Side-chain recognition between a nanobody and a DUF6957 protein

A surface that mixes exposed hydrocarbon with charged and polar groups poses a double problem: a binder has to cover the nonpolar parts while compensating any polar group that it strips of water. The site considered here, on a DUF6957 domain-containing protein from Gammaproteobacteria, was such a surface, assembled mostly from helices and loops. The binder was a nanobody of 120 residues. All structures and changes in binding described below were computed, and none was measured at the bench.

Target sequence: MNIEEFLDQTDRVFNDEGIPCDFGCSQHSIPTMIEYVKNNLSPYPYTVVSGWKWIDIDVSKEIKEDLKKYGFKPCALFARKVIDAERMRRFNSVRTTLLQGFHNNCIFLTQNTAYILCGPGKRVSINSRVFSSLMG

Starting nanobody: QVQLQESGGGLVQPGGSLRLSCAASGSDVILFYMGWYRQAPGKQREQVATIDLFLFTMYADSVKGRFTISRDNAKNTVYLQMNSLKPEDTAVYYCNARDLSNQNRKSDSWGQGTQVTVSS

This is the structural model for those sequences.
Amino acid sequence: MNIEEFLDQTDRVFNDEGIPCDFGCSQHSIPTMIEYVKNNLSPYPYTVVSGWKWIDIDVSKEIKEDLKKYGFKPCALFARKVIDAERMRRFNSVRTTLLQGFHNNCIFLTQNTAYILCGPGKRVSINSRVFSSLMG
Amino acid sequence: QVQLQESGGGLVQPGGSLRLSCAASGSDVILFYMGWYRQAPGKQREQVATIDLFLFTMYADSVKGRFTISRDNAKNTVYLQMNSLKPEDTAVYYCNARDLSNQNRKSDSWGQGTQVTVSS
């Protein structure tokens, strides 16, 4: 991957571009989704986010199968704004780690948090080295 | 919190090999950015090798081609294979785990270190 491709993929995560994505819930549905998390996904704390971007991470077959064995999919989330959170947060934006489960078309479950996706979002694909650099 | 225990250090002649192990408990190593660091007397701790959850590795220039980091998720262990050892590799080697599951509160866990001494 050359430097131009690397920077372009980095920009995809943070800019407003991407494929419009049909996931997410309305603001009116947030209390219902919070209740769902509490009743069905305990003990995960919830975090409600908006301005979100679903990140597909391009990985080798071998890595994908290894992740699947441990219950992960090669997807992550960036979100510009935290609307409501069960835990105190240092930042108003979110970069998650890998997806473990997706519920009700709007609940992005990671190893430690259930993210409730409010409103519209976008979807992008990036190389795993680009994703690792953003997390590192 | 993950706890880390290094082993495999010792005394070796120049040109020799050692394999360091970092056994983790309390959490799965697949969830962490794992690394080996070293500190020689009177010097700052320096990064030697890292491995991420996608198996991407990075090496200090001084060890490229001689050292190999690897991960065995089933054994919850990270390894550093050190070949063609030189006296300048003499240091205490530390295992590090960086928790990337919560980007808002990044935290490192360190092992206690294992001594590697390369001398005639």

Residues are numbered sequentially along each chain, without an antibody convention. At the outset, all three of the nanobody's binding loops met the target. In CDR1, Ile30 lay against target Leu67 and Tyr70; in CDR2, Phe54 sat among mostly nonpolar side chains; and in CDR3, Leu100 rested on target Met135. Each mutant was made from and compared with the best design so far, called the reference.

With Thr57Pro in CDR2 and Asn104Pro in CDR3, predicted affinity for the target increased. Neither residue at position 57 held a steady contact, and Pro104 lay on target Phe91 as the asparagine had. Elsewhere, binder Leu55 gained contact with target Ile63, while binder Asn73 lost a backbone hydrogen bond to target Tyr70 and binder Gln103 left target Val94. Proline may have helped by stiffening the loops, but neither substitution could be credited alone. The double mutant became the reference.

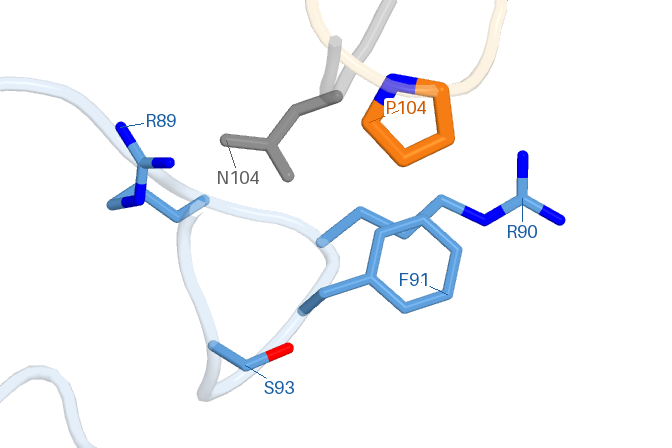
Asn104Pro near target Arg89, Arg90, Phe91 and Ser93, with the old side chain gray, the new one orange and target residues blue. Throughout, dashed lines are the polar contacts of just the one model drawn; the discussion ignores those that don't recur across predictions.

The Ser101Tyr mutant, set against this reference, was a weaker predicted binder. The CDR3 serine had only grazed target Thr97 and Asn112. Tyrosine settled against Thr97, but binder Leu55 lost its contact with target Ile63, suggesting that room for the ring came at a cost elsewhere.

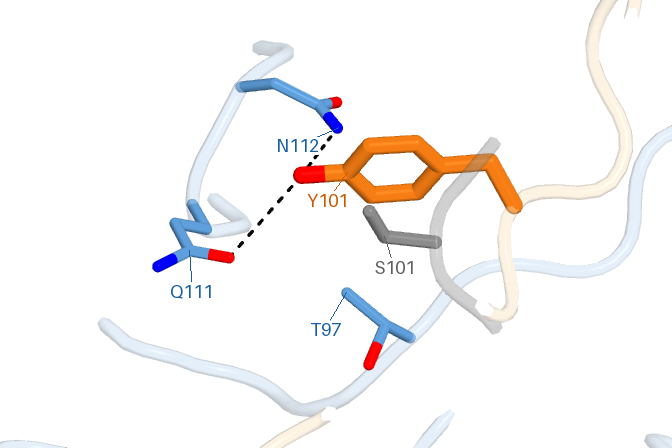
Ser101Tyr beside target Thr97, Gln111 and Asn112.

Ile30Met in CDR1 sent modelled binding down. Isoleucine touched target Tyr70 in the reference, whereas methionine reached Leu67 and Phe72 as well. The wider contact did not explain the loss, although immobilizing a more flexible side chain may have carried a penalty.

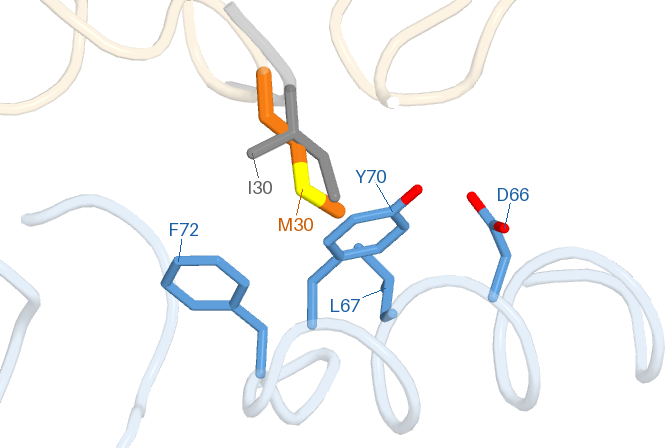
Ile30Met among target Asp66, Leu67, Tyr70 and Phe72.

The effect of Leu31Ile with Ser101Arg was to weaken the predicted interaction greatly. Leu31 in CDR1 had rested on target Phe72 and Leu98, and Ser101 had lain at the edge of target Thr97 and Asn112. The mutant could not be placed reliably on the target, and this pair alone did not reveal which substitution was responsible.

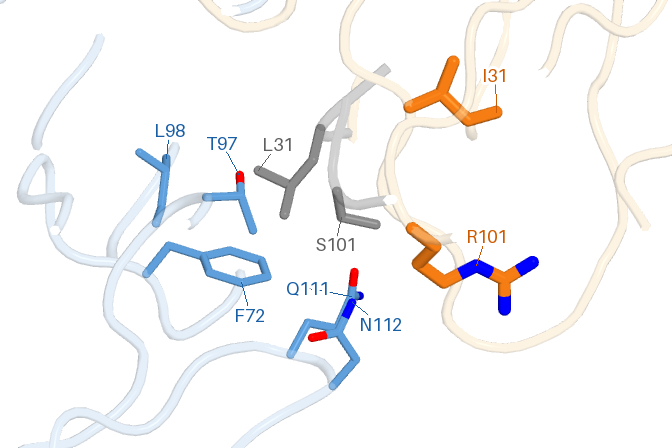
Leu31Ile and Ser101Arg laid onto the earlier pose, with target Phe72, Thr97, Leu98, Gln111 and Asn112.

With Ile30Glu, expected affinity fell sharply. No dependable binding geometry emerged to replace the one in which isoleucine met target Tyr70. A carboxylate is costly to remove from water, and this largely nonpolar neighborhood probably offered little in return.

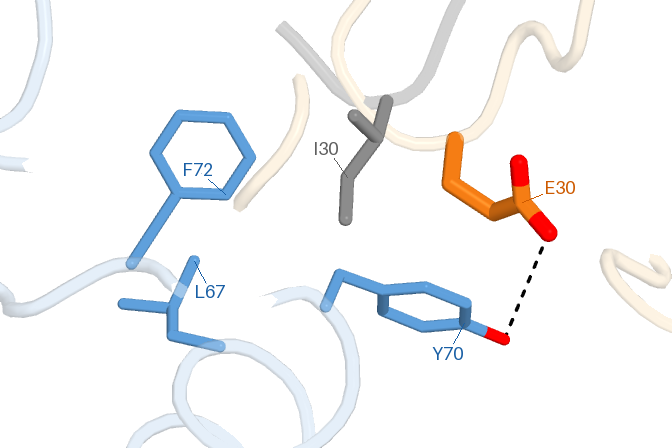
Ile30Glu near target Leu67, Tyr70 and Phe72.

The mutant combining Leu53Gly and Leu55Ile in CDR2 was predicted to bind far more weakly than the reference. The leucines had covered target Leu98 and Ile63, respectively, and the mutant's position on the target was uncertain. Glycine both removes a nonpolar side chain and loosens the backbone, which made it a plausible cause, but its effect was not isolated.

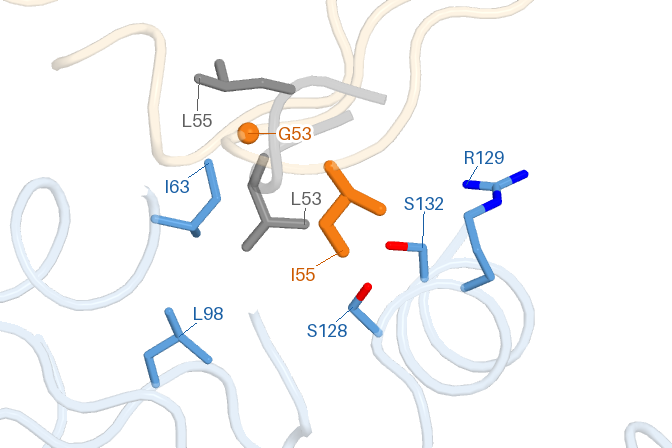
Leu53Gly and Leu55Ile laid onto the earlier pose, with target Ile63, Leu98, Ser128, Arg129 and Ser132.

Ser101Arg by itself drove computed binding far down. The light contacts of serine with target Thr97 and Asn112 gave way to no well-defined complex, perhaps because a long, positive side chain could not be accommodated there. Arginine was thus sufficient to account for the earlier loss with Leu31Ile, whose own effect remained unknown.

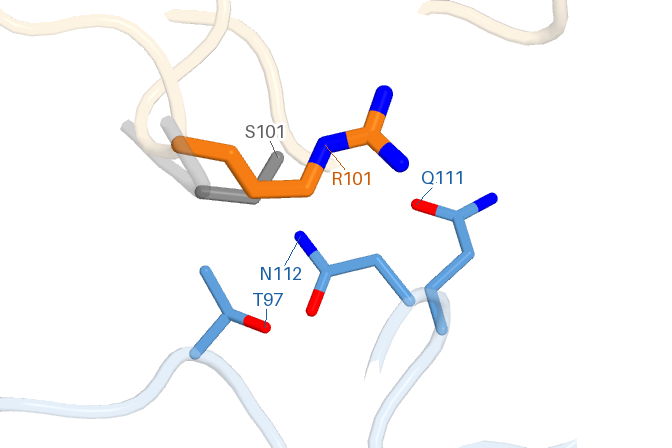
Ser101Arg beside target Thr97, Gln111 and Asn112.

The consequence of Ser101Asp was a stronger predicted interaction. Where serine had scarcely reached the target, aspartate pressed against Thr97 and formed a hydrogen bond with Asn112. Binder Leu100 also gained contact with target Thr97, and binder Tyr33 met target Ser132 and hydrogen-bonded to its backbone. Aspartate apparently supplied enough reach and a suitable acceptor without the bulk of tyrosine or arginine. This mutant became the reference.

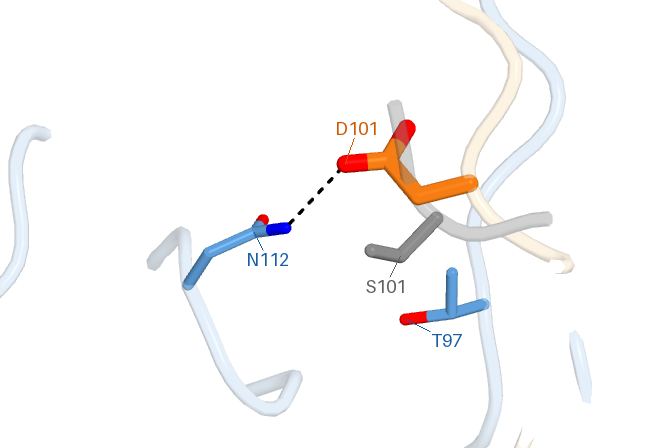
Ser101Asp with target Thr97 and Asn112.

When Tyr33Thr and Phe54Arg were introduced together, predicted affinity dropped steeply. Tyr33 had engaged target Ser132, while Phe54 had been surrounded by target Ile57, Val59, Ile63, Ser128 and Phe131. The mutant had no trustworthy placement. A charge in that mostly hydrophobic pocket seemed the likelier cause, though the two substitutions were not separated.

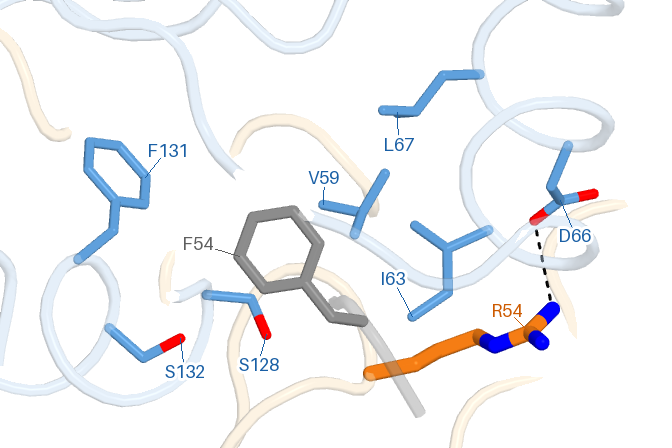
Phe54Arg among target Val59, Ile63, Asp66, Leu67, Ser128, Phe131 and Ser132.

The Phe56Asn mutant, compared with the reference, was a stronger predicted binder. This CDR2 phenylalanine had leaned on target Arg129; asparagine preserved that contact and added a hydrogen bond to target Ser128. A small amide probably suited this polar stretch of helix better than an aromatic ring did. The substitution was carried forward in the new reference.

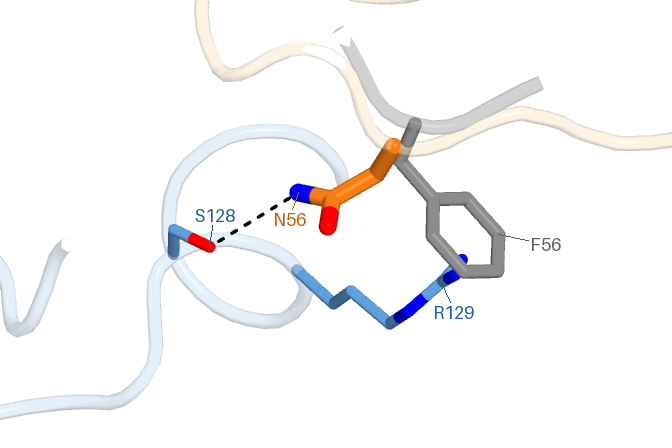
Phe56Asn beside target Ser128 and Arg129.

Gln103Ile in CDR3 brought modelled binding far below the reference. Glutamine had formed a hydrogen bond with the backbone of target Arg95, whereas isoleucine found no lasting contact. Its hydrocarbon side chain could not make such a bond, so the loop presumably lost an anchor.

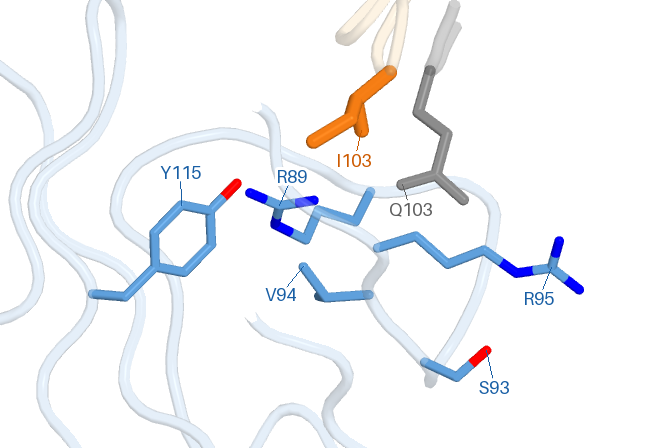
Gln103Ile near target Arg89, Ser93, Val94 and Arg95.

The effect of Asn56Arg was a severe weakening of the predicted interaction. Asparagine had bonded to target Ser128 and lain against Arg129, but the mutant adopted no reliable orientation. Since the bulky but neutral phenylalanine had been accommodated here, repulsion from target Arg129 was a more persuasive explanation than size alone.

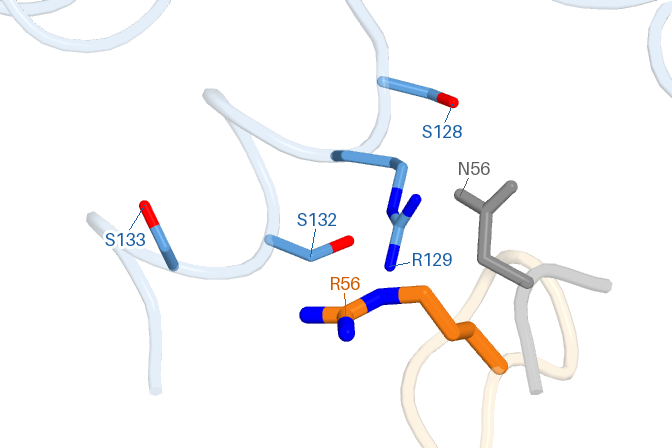
Asn56Arg near target Ser128, Arg129, Ser132 and Ser133.

With Ile30Leu, expected affinity decreased greatly. Isoleucine had lain on target Leu67 and Tyr70; leucine instead met Tyr70 and Phe72 and made a backbone hydrogen bond to Gln111 as the nanobody shifted. Binder Val29 gained contact with target Gln111, and binder Phe32 with target Phe131 and Ser132. However, binder Asp28 left target Tyr70, and binder Leu31 left target Phe72 and Leu98. Moving a single branch point appeared sufficient to reseat CDR1 less favorably.

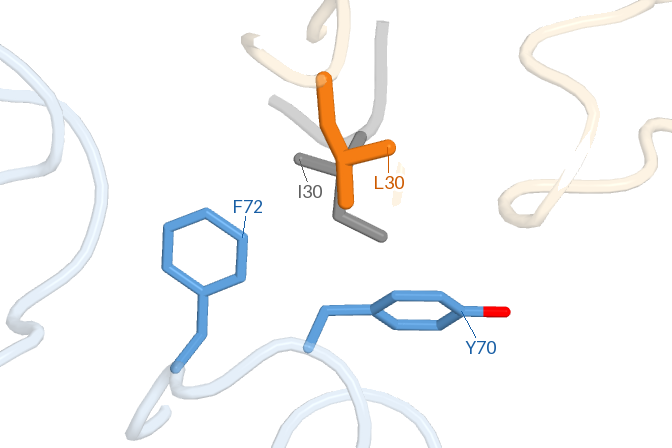
Ile30Leu with target Tyr70 and Phe72, the old binder laid onto the new pose.

The Phe54Gly mutant was computed to be a far weaker binder than the reference. Glycine merely brushed target Val59 and Ser128, vacating the pocket that the ring had filled. Binder Tyr33 and Gln103 lost hydrogen bonds to the target backbone, and binder Leu31 parted from target Leu98. New contacts, including binder Leu53 with target Ile57, evidently did not make up for the buried ring.

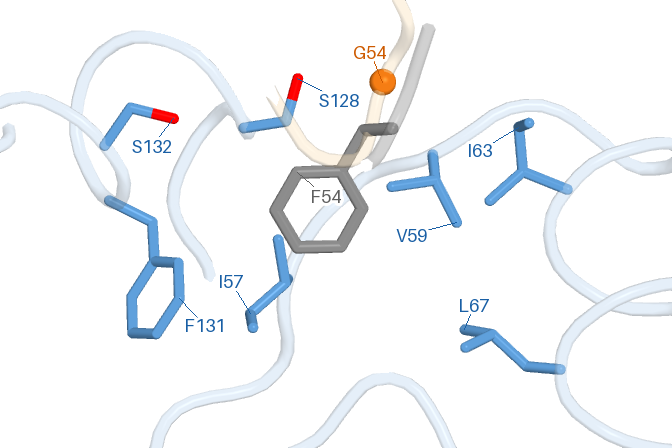
Phe54Gly among target Ile57, Val59, Ile63, Ser128 and Phe131.

Leu55Val in CDR2 left predicted binding about level. Both side chains lay against target Ile63, suggesting that a shorter nonpolar group could provide this contact adequately. The reference retained leucine.

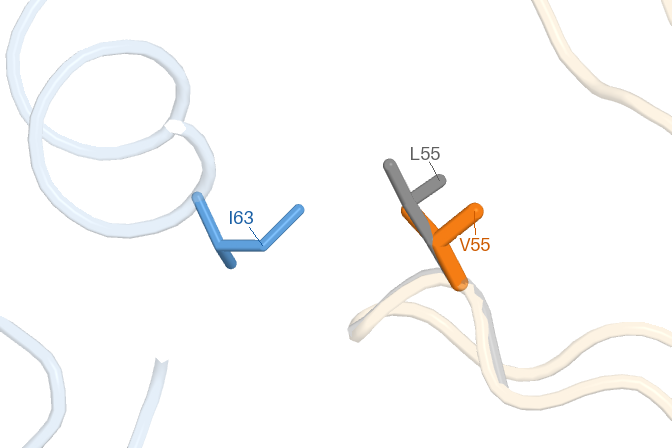
Leu55Val beside target Ile63.

The result of Tyr33Ser in CDR1 was an essentially unchanged predicted interaction. Tyrosine had touched target Ser132 and hydrogen-bonded to the backbones of Ser132 and Gly136, while serine made no persistent contact. Binder Asp28 also left target Tyr70. These losses may have been offset as binder Arg98 and Gln103 bonded to the backbones of target Gly136 and Ser93, respectively, and binder Phe54 reached target Leu67. The reference kept tyrosine.

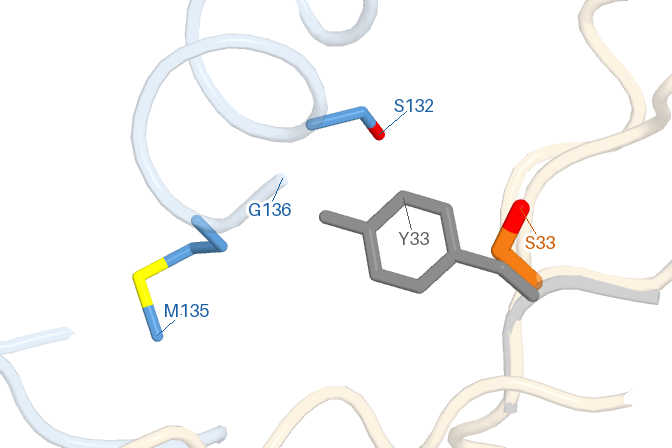
Tyr33Ser near target Ser132, Met135 and Gly136.

With Asn102Val in CDR3, predicted affinity declined. Asparagine had hydrogen-bonded to the backbone of target Met135, a residue that valine only skimmed, and binder Asp28 lost contact with target Tyr70. Although methionine has a nonpolar side chain, the useful partner for this position seemed to be its polar backbone.

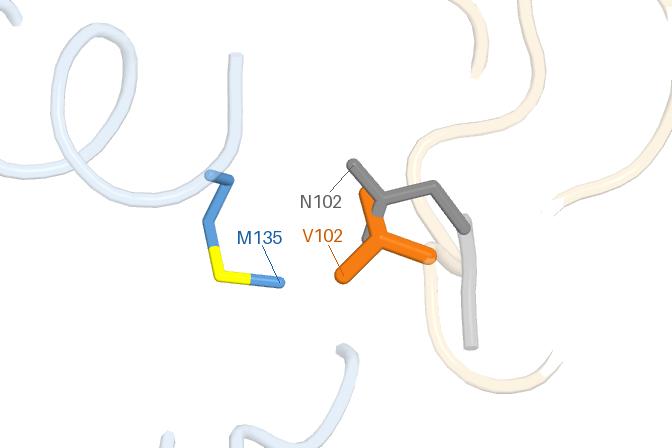
Asn102Val beside target Met135.

The mutant carrying Leu100Val and Gln103Asn was a much weaker predicted binder than the reference. Valine kept leucine's contact with target Met135 but not with Thr97, and asparagine lost glutamine's bond to the target Arg95 backbone without finding another partner. Binder Leu31 also left target Leu98. Both CDR3 substitutions preserved chemical character while shortening the side chain, which pointed to insufficient reach, though their shares of the loss were unresolved.

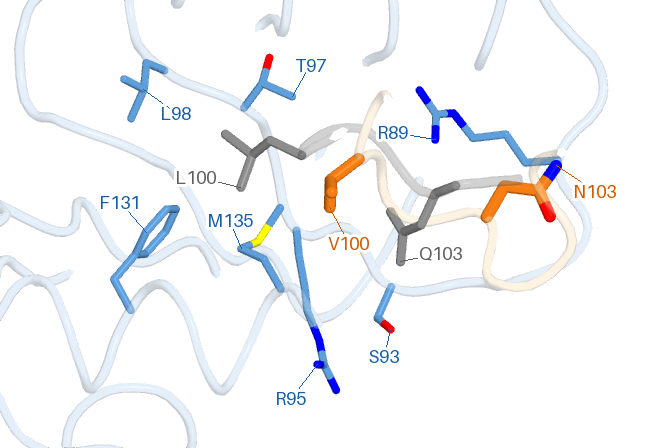
Leu100Val and Gln103Asn with target Ser93, Arg95, Thr97, Leu98 and Met135.

The best design overall carried Phe56Asn, Thr57Pro, Ser101Asp and Asn104Pro. It was predicted to bind far better than the starting nanobody, and its interface was modelled with confidence.

Final nanobody: QVQLQESGGGLVQPGGSLRLSCAASGSDVILFYMGWYRQAPGKQREQVATIDLFLNPMYADSVKGRFTISRDNAKNTVYLQMNSLKPEDTAVYYCNARDLDNQPRKSDSWGQGTQVTVSS

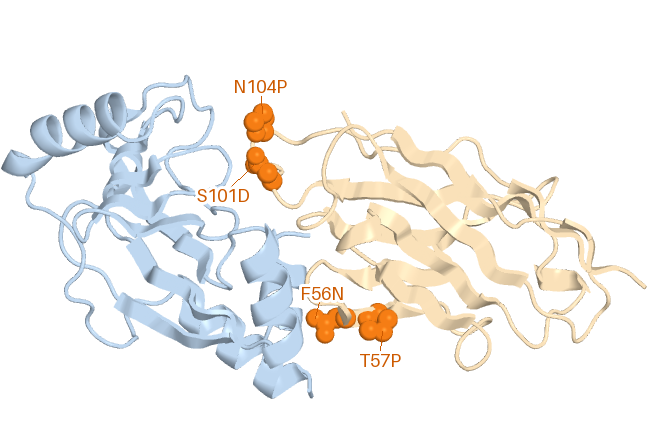
The final complex, with the target pale blue, the binder pale orange and side chains that differ from the start as orange spheres.

Taken together, the predictions favored a binder with closely fitted nonpolar side chains. They favored Phe54 in the pocket formed by target Ile57, Val59, Ile63, Ser128 and Phe131, and Ile30 against target Leu67 and Tyr70, where even leucine and methionine were inferior. Binder Leu31, Leu53 and Leu100 were changed only in pairs, so the case for keeping them was less direct, as was the case for each proline. Position 55 accepted valine, and position 33 accepted serine despite the hydrogen bonds given up.

At the polar contacts, the predictions favored hydrogen-bonding groups of suitable length: Asn56 for target Ser128, Asp101 for target Asn112, and Asn102 and Gln103 for the backbones of target Met135 and Arg95. They disfavored arginine at binder position 56 or 101, tyrosine at 101, a carboxylate at 30, removal of the ring at 54, and hydrocarbon in place of the amides at 102 and 103.